# Side-chain swaps in a minibinder against a CBS domain-containing protein

The target is a CBS domain-containing protein from Gammaproteobacteria.

Target sequence: MVDKSAVVRDCMSRKVVSFDVKDDVGDVVAVLLENKITGAPVLDDNRNVIGFISEQDCIKEMLNTAFYCDLTANAGDVMIKDVLTVDVDTSISELAEQLTTNKPKVYPVVEQGKLVGIISRSDVLQELYDASVRCHHLSDKKTAL

Starting binder: DNYYGDDYNYEEDAELLEEMLELMERRMGPEALEEFMEEFRKKYPDLDPGSPEYFRAFRTAFLRIILAYRKRRRQ

This is the structural model for those sequences.
Amino acid sequence: MVDKSAVVRDCMSRKVVSFDVKDDVGDVVAVLLENKITGAPVLDDNRNVIGFISEQDCIKEMLNTAFYCDLTANAGDVMIKDVLTVDVDTSISELAEQLTTNKPKVYPVVEQGKLVGIISRSDVLQELYDASVRCHHLSDKKTAL
Amino acid sequence: DNYYGDDYNYEEDAELLEEMLELMERRMGPEALEEFMEEFRKKYPDLDPGSPEYFRAFRTAFLRIILAYRKRRRQ
């Protein structure tokens, strides 16, 4: 039996920065800079993922409001709402099939809609490579005997 | 490795960079902008201006300046 694919739970990061929909954009930017990340999920009061906010979204808002000399927007005003999430039990193979389209590099991981982690495109591709190497080693051992 | 990354797009990044420069000149004035650019080039002398690394460094520097101006206004 060849090695089966892992699930997202096995490969995801559990340490996730997130924001509330009412968080001030200036405070969002400060947290992103402090944590050296370019974006994070936005949650409602029940920790459901309802959006994703990035430095680029914040910059675009700041440029659009430049004439008023005031940045008063919150995360809900700036976030993208069409956020692609993945379930914690999704197989890495299944997720990888969706990476053949021009999809985001990072996915919030959810369990019953609630944020439990984050997984990157690099995490998925690394696991596919590692599984491929394991498969070739098993084949080489069979041949050598 | 961008675990929260936006997709890299050279044309979009170049346009946004120009808009950031225009805003900085308007808010800071041309002399202060030139000081910022000189300090930025000294801090990152080896970054190619057409590279994603250059844009990312510039974006971070821009946001730090805007946050600093926002903080002064709130005091």
């Amino acid at each position: 039996m060849v090695d089966k694919s892992a699930v997202v739970r096995d490969c995801m990061s559990r340490k996730v920065v997130s924001f509330d929909v009412k968080d001030d954009v200036g405070d969002v930017v400060a947290v992103l800079l402090e944590n050296k990340i370019t974006g994070a999920p936005v949650l409602d009061d029940n920790r459901n993922v309802i959006g994703f906010i990035s430095e680029q979204d914040c910059i675009k808002e700041m440029l659009n409001t430049a004439f008023y000399c005031d940045l008063t927007a919150n995360a809900g005003d700036v976030m993208i709402k069409d956020v692609l999430t993945v379930d914690v039990d999704t197989s890495i193979s299944e997720l990888a099939e969706q990476l053949t389209t021009n999809k985001p590099k990072v996915y919030p991981v959810v369990e019953q809609g609630k944020l439990v982690g984050i997984i990157s495109r690099s995490d998925v591709l690394q696991e596919l490579y590692d599984a491929s190497v394991r498969c070739h080693h098993l084949s080489d051992k069979k041949t050598a005997l | 490795d961008n675990y929260y990354g936006d997709d890299y797009n050279y044309e979009e990044d170049a346009e946004l960079l120009e808009e950031m420069l225009e805003l900085m000149e308007r808010r800071m004035g041309p002399e202060a902008l030139e000081e910022f650019m000189e300090e930025f080039r000294k801090k990152y002398p080896d970054l190619d201006p057409g590279s994603p690394e250059y844009f990312r460094a510039f974006r971070t520097a821009f946001l730090r300046i805007i946050l600093a101006y926002r903080k002064r206004r709130r005091q």

All structures and binding changes here are computer predictions, not lab measurements.

## The binder's first helix and N-terminal loop

Trial 1 swaps L to Y at position 23 in the binder's first helix, where the leucine rests against target L63 and A66. This is predicted to be helpful, so it becomes the reference, the best design so far and the basis for the next trial. The tyrosine keeps the same partners, and its broader ring probably covers this nonpolar patch better. Elsewhere, binder E19 leaves target L63, and binder R59 loses its salt bridge to target E55.

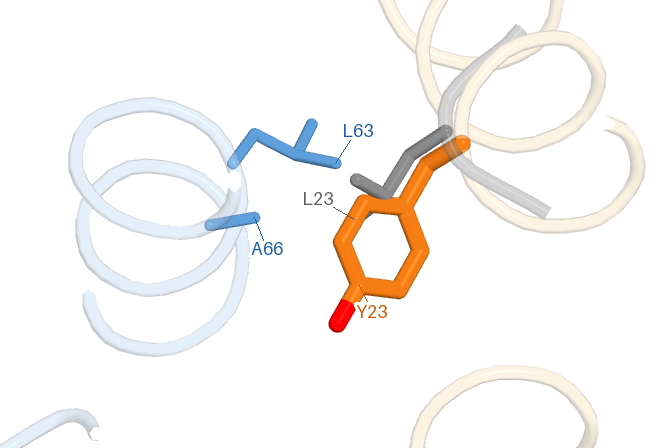
L to Y at position 23 beside target L63 and A66, with the old side chain gray, the new one orange and target residues blue. Throughout, dashed lines are the polar contacts of just the one model drawn; the text goes by what most predictions agree on, which may be fewer bonds.

Trial 2 makes two swaps in the N-terminal loop, Y to H at position 4 and Y to N at position 8. Neither tyrosine has a consistent partner in the reference. The pair brings a predicted gain and is carried forward. The binder settles differently: H4 lies against target F52 and P104, N8 hydrogen-bonds to target Q56, and binder Y3 trades target F52 for D82, L84 and P104. Smaller polar residues may let the loop seat better, though neither swap can be credited alone.

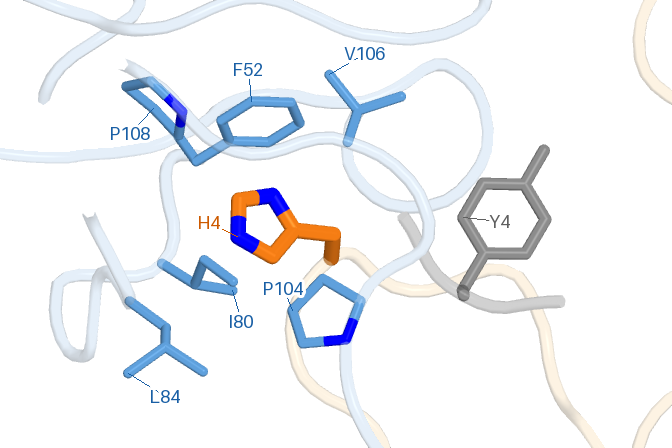
Y to H at position 4 near target F52, L84 and P104, with the old binder overlaid on the new pose.

Trial 3 tries N to D at position 2 and E to Q at position 19. N2 has no regular contact, and E19 only grazes target L63. The swaps are predicted to be harmless, with no advantage, so the reference stays. D2 brushes target K105, and Q19 is as peripheral as the glutamate was. Binder H4 and Y3 give up some packing at no evident cost.

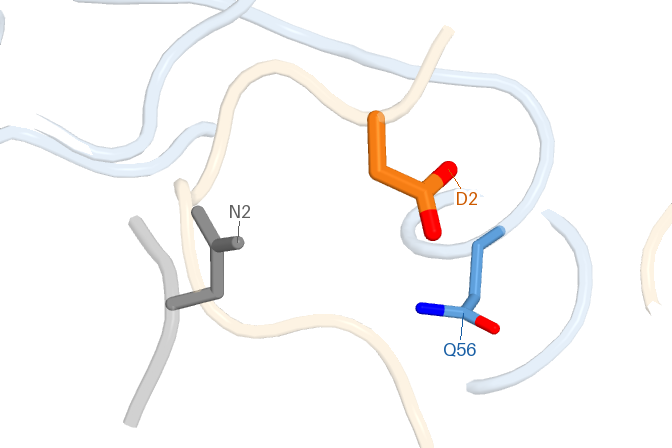
N to D at position 2 with target Q56, the old binder superimposed on the new pose.

Trial 4 combines D to P at position 7 with R to K at position 73, in the third helix. D7 forms a salt bridge with target K105, while R73 has no lasting partner. The result is a predicted loss, and both swaps are dropped. Neither new residue engages the target, and the binder moves, taking its Y3 from target D82, L84 and P104 over to I118. Losing the charge pair and stiffening the loop could explain this, but the proline is not tested alone.

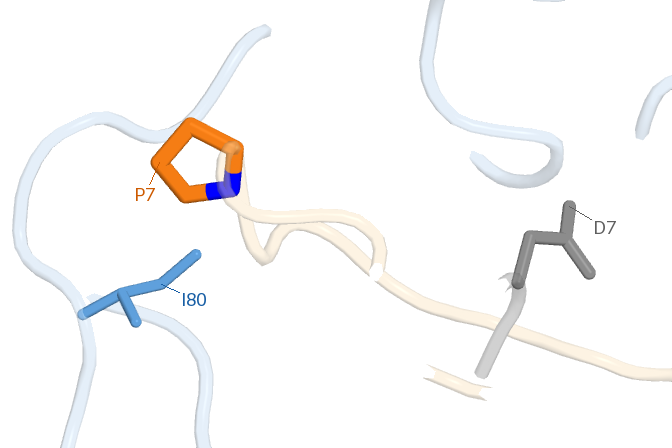
D to P at position 7 with target I80, the old binder overlaid on the new pose.

In trial 5, the swaps are D to S at position 1 and R to Q at position 27. D1 skims target N102, and R27 holds nothing consistently. Together they are predicted to be helpful, and they join the reference. Neither S1 nor Q27 finds a stable partner in this model. Binder H4 picks up target L84 and binder L16 leaves target Q56, which does little to explain the gain.

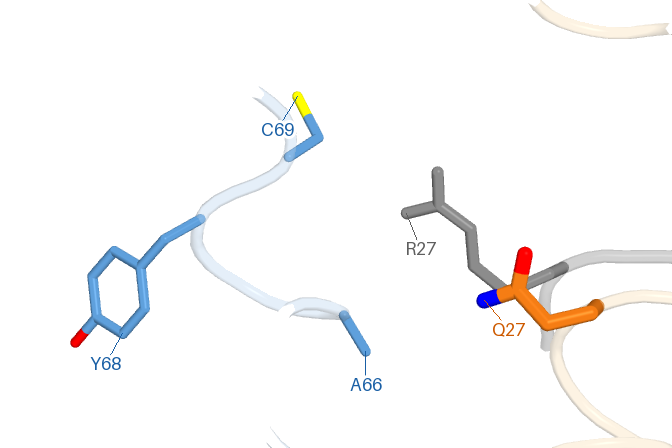
R to Q at position 27 near target A66, Y68 and C69.

Trial 6 pairs Y to M at position 3 with I to V at position 66. Y3 sits on target L84 and P104, and I66 just reaches target M62. The predicted effect is neutral, leaving the reference unchanged. M3 lies against target D82 and L84, while V66 keeps the light touch on M62. Similarly nonpolar side chains seem able to do these jobs.

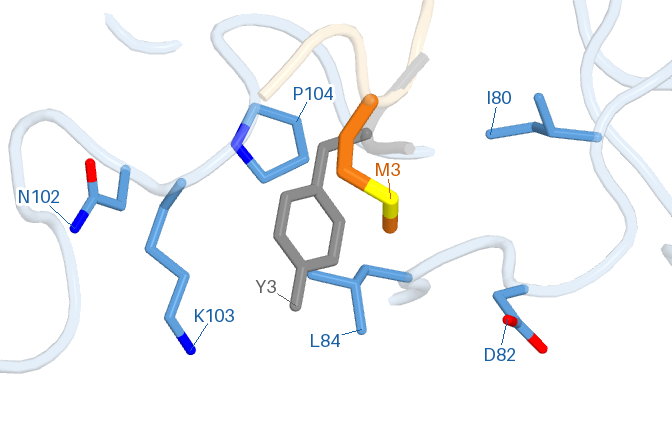
Y to M at position 3 among target D82, L84 and P104.

## The third helix and the target's T65 to C69 stretch

Trial 7 swaps R to F at position 70, a third-helix arginine with no dependable contact in the reference. This gives a predicted gain and is kept. F70 rests against target Y68 and C69, so the likely benefit is an aromatic ring covering surface that the flexible, charged chain left unused. The first helix also adds contacts, with binder L16, M20 and Y23 meeting target Q56, L63 and M62, respectively.

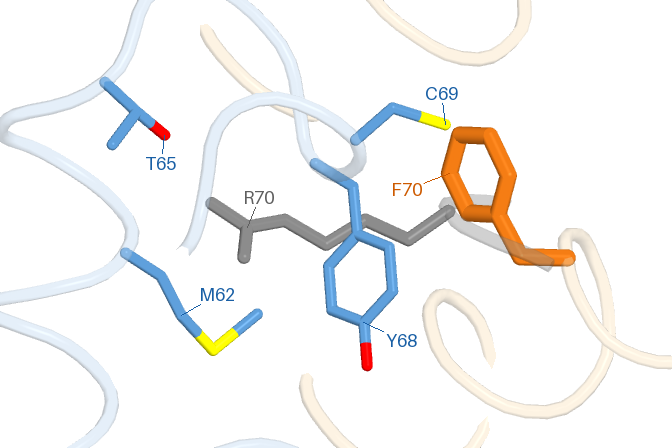
R to F at position 70 beside target M62, Y68 and C69.

Trial 8 is R to K at position 64, where the arginine leans on target L33. It is predicted to be harmless but no improvement, and is not adopted. Lysine makes the same contact, presumably because either residue can offer a leucine its hydrocarbon stem.

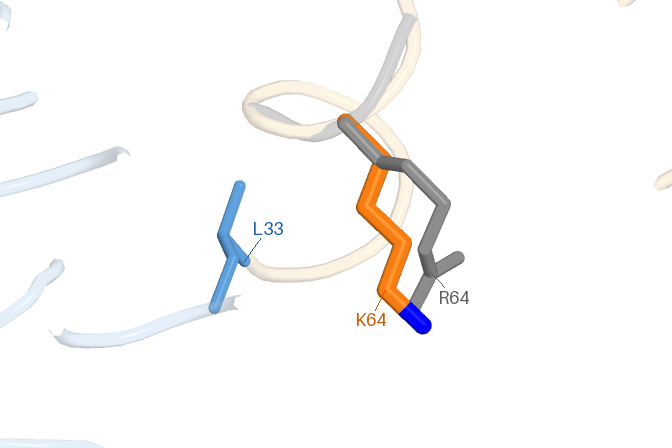
R to K at position 64 next to target L33.

Trial 9 makes R to Q at position 26 and R to P at position 59. R26 hydrogen-bonds to the backbone of target A66 and lies along A66 and F67, while R59 lies across target Q56 and I59. A large predicted loss follows, and the reference stands. Q26 keeps the hydrogen bond but not the packing, and P59 only grazes target E55 and I59. Binder N8 and L16 both lose target Q56. Proline lacks the backbone NH a helix needs and may distort the third helix, although either swap could contribute.

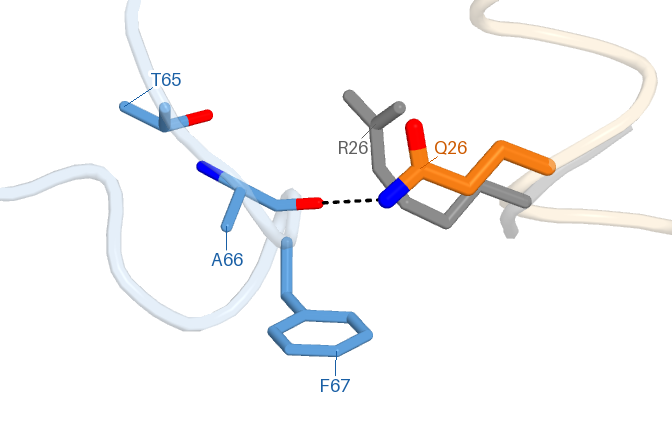
R to Q at position 26 beside target T65, A66 and F67.

Trial 10 tries N to D at position 2 with R to M at position 26. N2 is now in slight contact with target D82, and R26 has its hold on target A66 and F67. The combination is predicted to be harmful and is discarded. D2 brushes target K105 and V106, while M26 scarcely reaches A66. Methionine cannot donate the hydrogen bond, and D2 was part of a harmless pair in trial 3, so position 26 is the likelier cause.

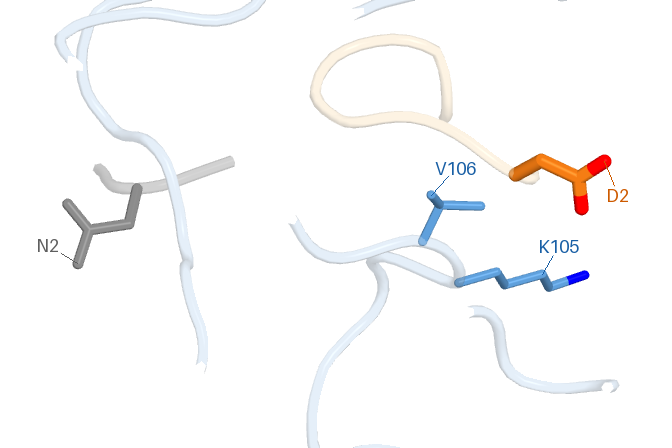
N to D at position 2 near target K105 and V106, with the old binder superimposed on the new pose.

Trial 11 swaps F to Y at position 70, where the ring contacts target Y68 and C69. Predicted binding is essentially unchanged, and the reference keeps F70. Tyrosine stays on Y68 but loses C69, suggesting that the ring against Y68 matters most and the hydroxyl adds little.

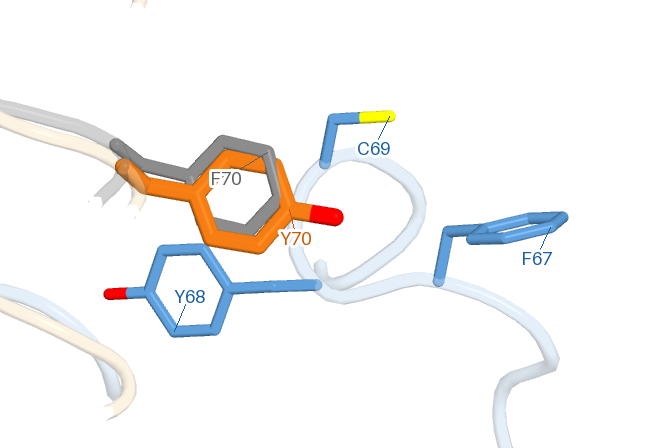
F to Y at position 70 near target F67, Y68 and C69.

## Contacts around target M62 to Y68, and the N-terminal loop

Trial 12 introduces Y to I at position 23 and Q to I at position 27. In the current reference, Y23 lies against target M62 and L63 and hydrogen-bonds to the backbone of target Y68. Q27 now bonds to the backbone of target A66 and Y68 and touches F67. The pair is predicted to be very harmful, so it is dropped. The binder repositions, with I23 on target A66 and F67, I27 unengaged, and binder R26 losing its backbone bond. Isoleucine side chains cannot hydrogen-bond, which probably undoes this polar network, though the two swaps are not separated.

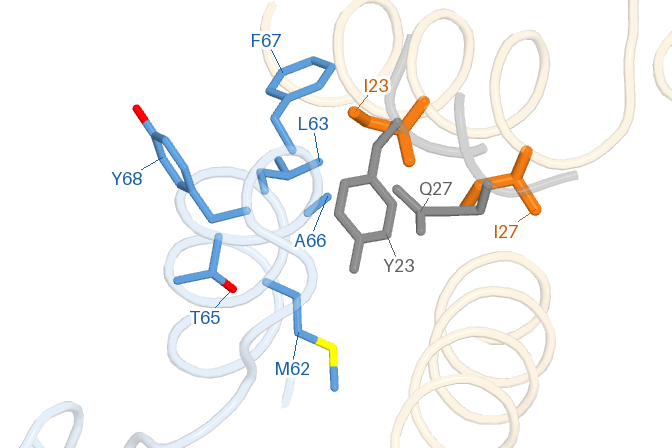
Y to I at position 23 and Q to I at position 27 along target M62, L63, A66, F67 and Y68.

Trial 13 combines N to P at position 8 with Y to R at position 23. N8 bonds to target Q56, and Y23 links target M62, L63 and Y68. The predicted loss is large, and neither swap is kept. In a rearranged complex, P8 takes over target F52 and P104 from binder H4. R23 touches target L63 and A66 and bonds to the backbone of M62 rather than Y68. Arginine may be a poor substitute for the ring, but the proline and the lost Q56 bond could matter as much.

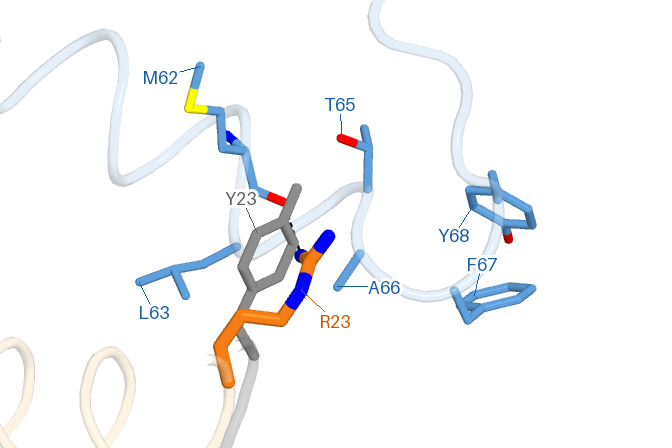
Y to R at position 23 near target M62, L63, A66 and Y68.

Trial 14 makes a single swap, R to Y at position 26, replacing the side chain that spans target A66 and F67 and bonds to the A66 backbone. It is predicted to be harmful and is set aside. Y26 only skims A66, binder Y23 and Q27 both lose their bonds to target Y68, and Q27 also leaves target F67. Arginine's reach and hydrogen-bonding tip appear to support its neighbors, which fits the losses seen with glutamine and methionine here too.

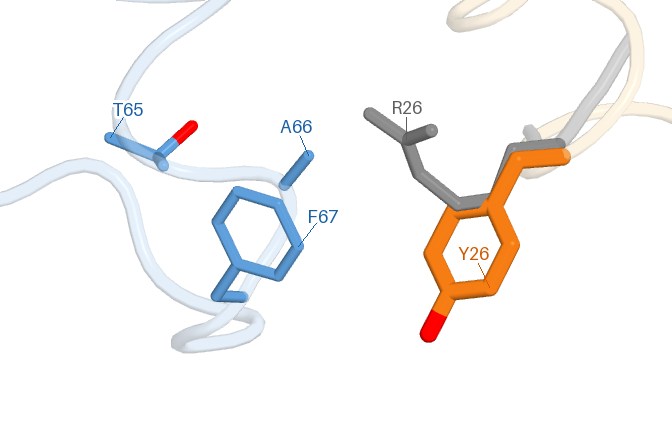
R to Y at position 26 beside target T65, A66 and F67.

Trial 15 takes N to D at position 2 together with D to G at position 6. N2 grazes target D82, and D6 hydrogen-bonds to target S54. The pair comes out as harmless in the prediction, without displacing the reference. D2 forms a salt bridge with target K105, G6 loses the S54 bond, and binder Y3 replaces H4 on target F52. The new contacts may simply offset the lost ones.

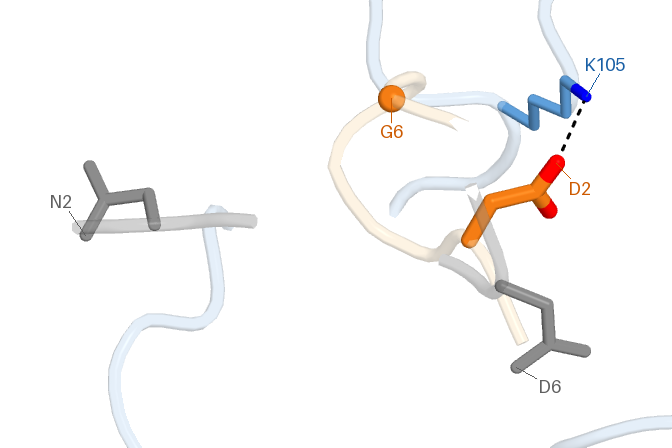
N to D at position 2 and D to G at position 6 with target K105, the old binder overlaid on the new pose.

Trial 16 swaps F to Y at position 62, a third-helix ring resting on target I59 and M62. This is a predicted loss, so the phenylalanine stays. Y62 leaves both partners and just brushes target L63, while binder Y23 and R26 lose their backbone hydrogen bonds. The hydroxyl probably fits badly in this nonpolar spot and disturbs the neighboring helix.

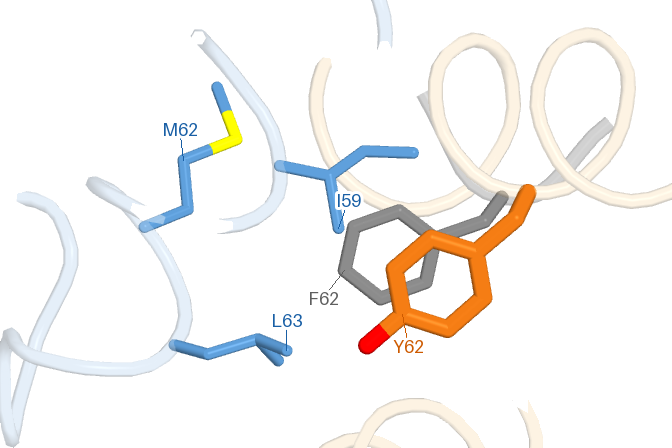
F to Y at position 62 among target I59, M62 and L63.

## What this target wants from a binder

The best design is the reference from trial 7, carrying S1, H4, N8, Y23, Q27 and F70. It is a large predicted gain over the start, with a confidently modelled interface.

Final binder: SNYHGDDNNYEEDAELLEEMLEYMERQMGPEALEEFMEEFRKKYPDLDPGSPEYFRAFRTAFLRIILAYFKRRRQ

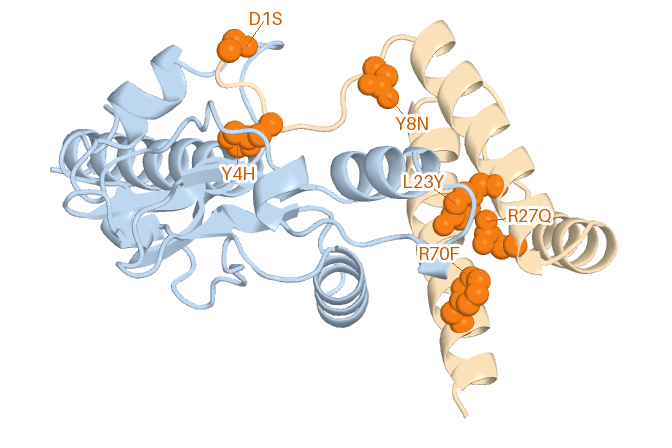
The final complex, with the target pale blue, the binder pale orange and side chains that differ from the start as orange spheres.

The predictions favor nonpolar coverage of target I59, M62 and L63, supplied by binder M20, Y23, F62 and L63. Binder L63 and L67, both untested, extend this coverage toward target V29, A30 and L33. Tyrosine is preferred over leucine at binder position 23, and phenylalanine over tyrosine at 62. Position 70 favors an aromatic ring against target Y68, with either F or Y serving, and position 64 accepts R or K.

Next to this core, the models favor hydrogen-bond donors facing the backbone of target A66 and Y68: binder Y23, R26 and Q27. Every trial that replaces one of them is a predicted loss, though only R26 is tested alone.

The N-terminal loop is more forgiving. H4 and N8 are favored as a pair, reaching target F52, P104 and Q56, while positions 2, 3 and 6 tolerate the change in at least one combination. The predictions argue against stripping the backbone-facing donors or adding a hydroxyl at position 62. They also caution against proline at 7, 8 or 59, although each proline comes with a second swap.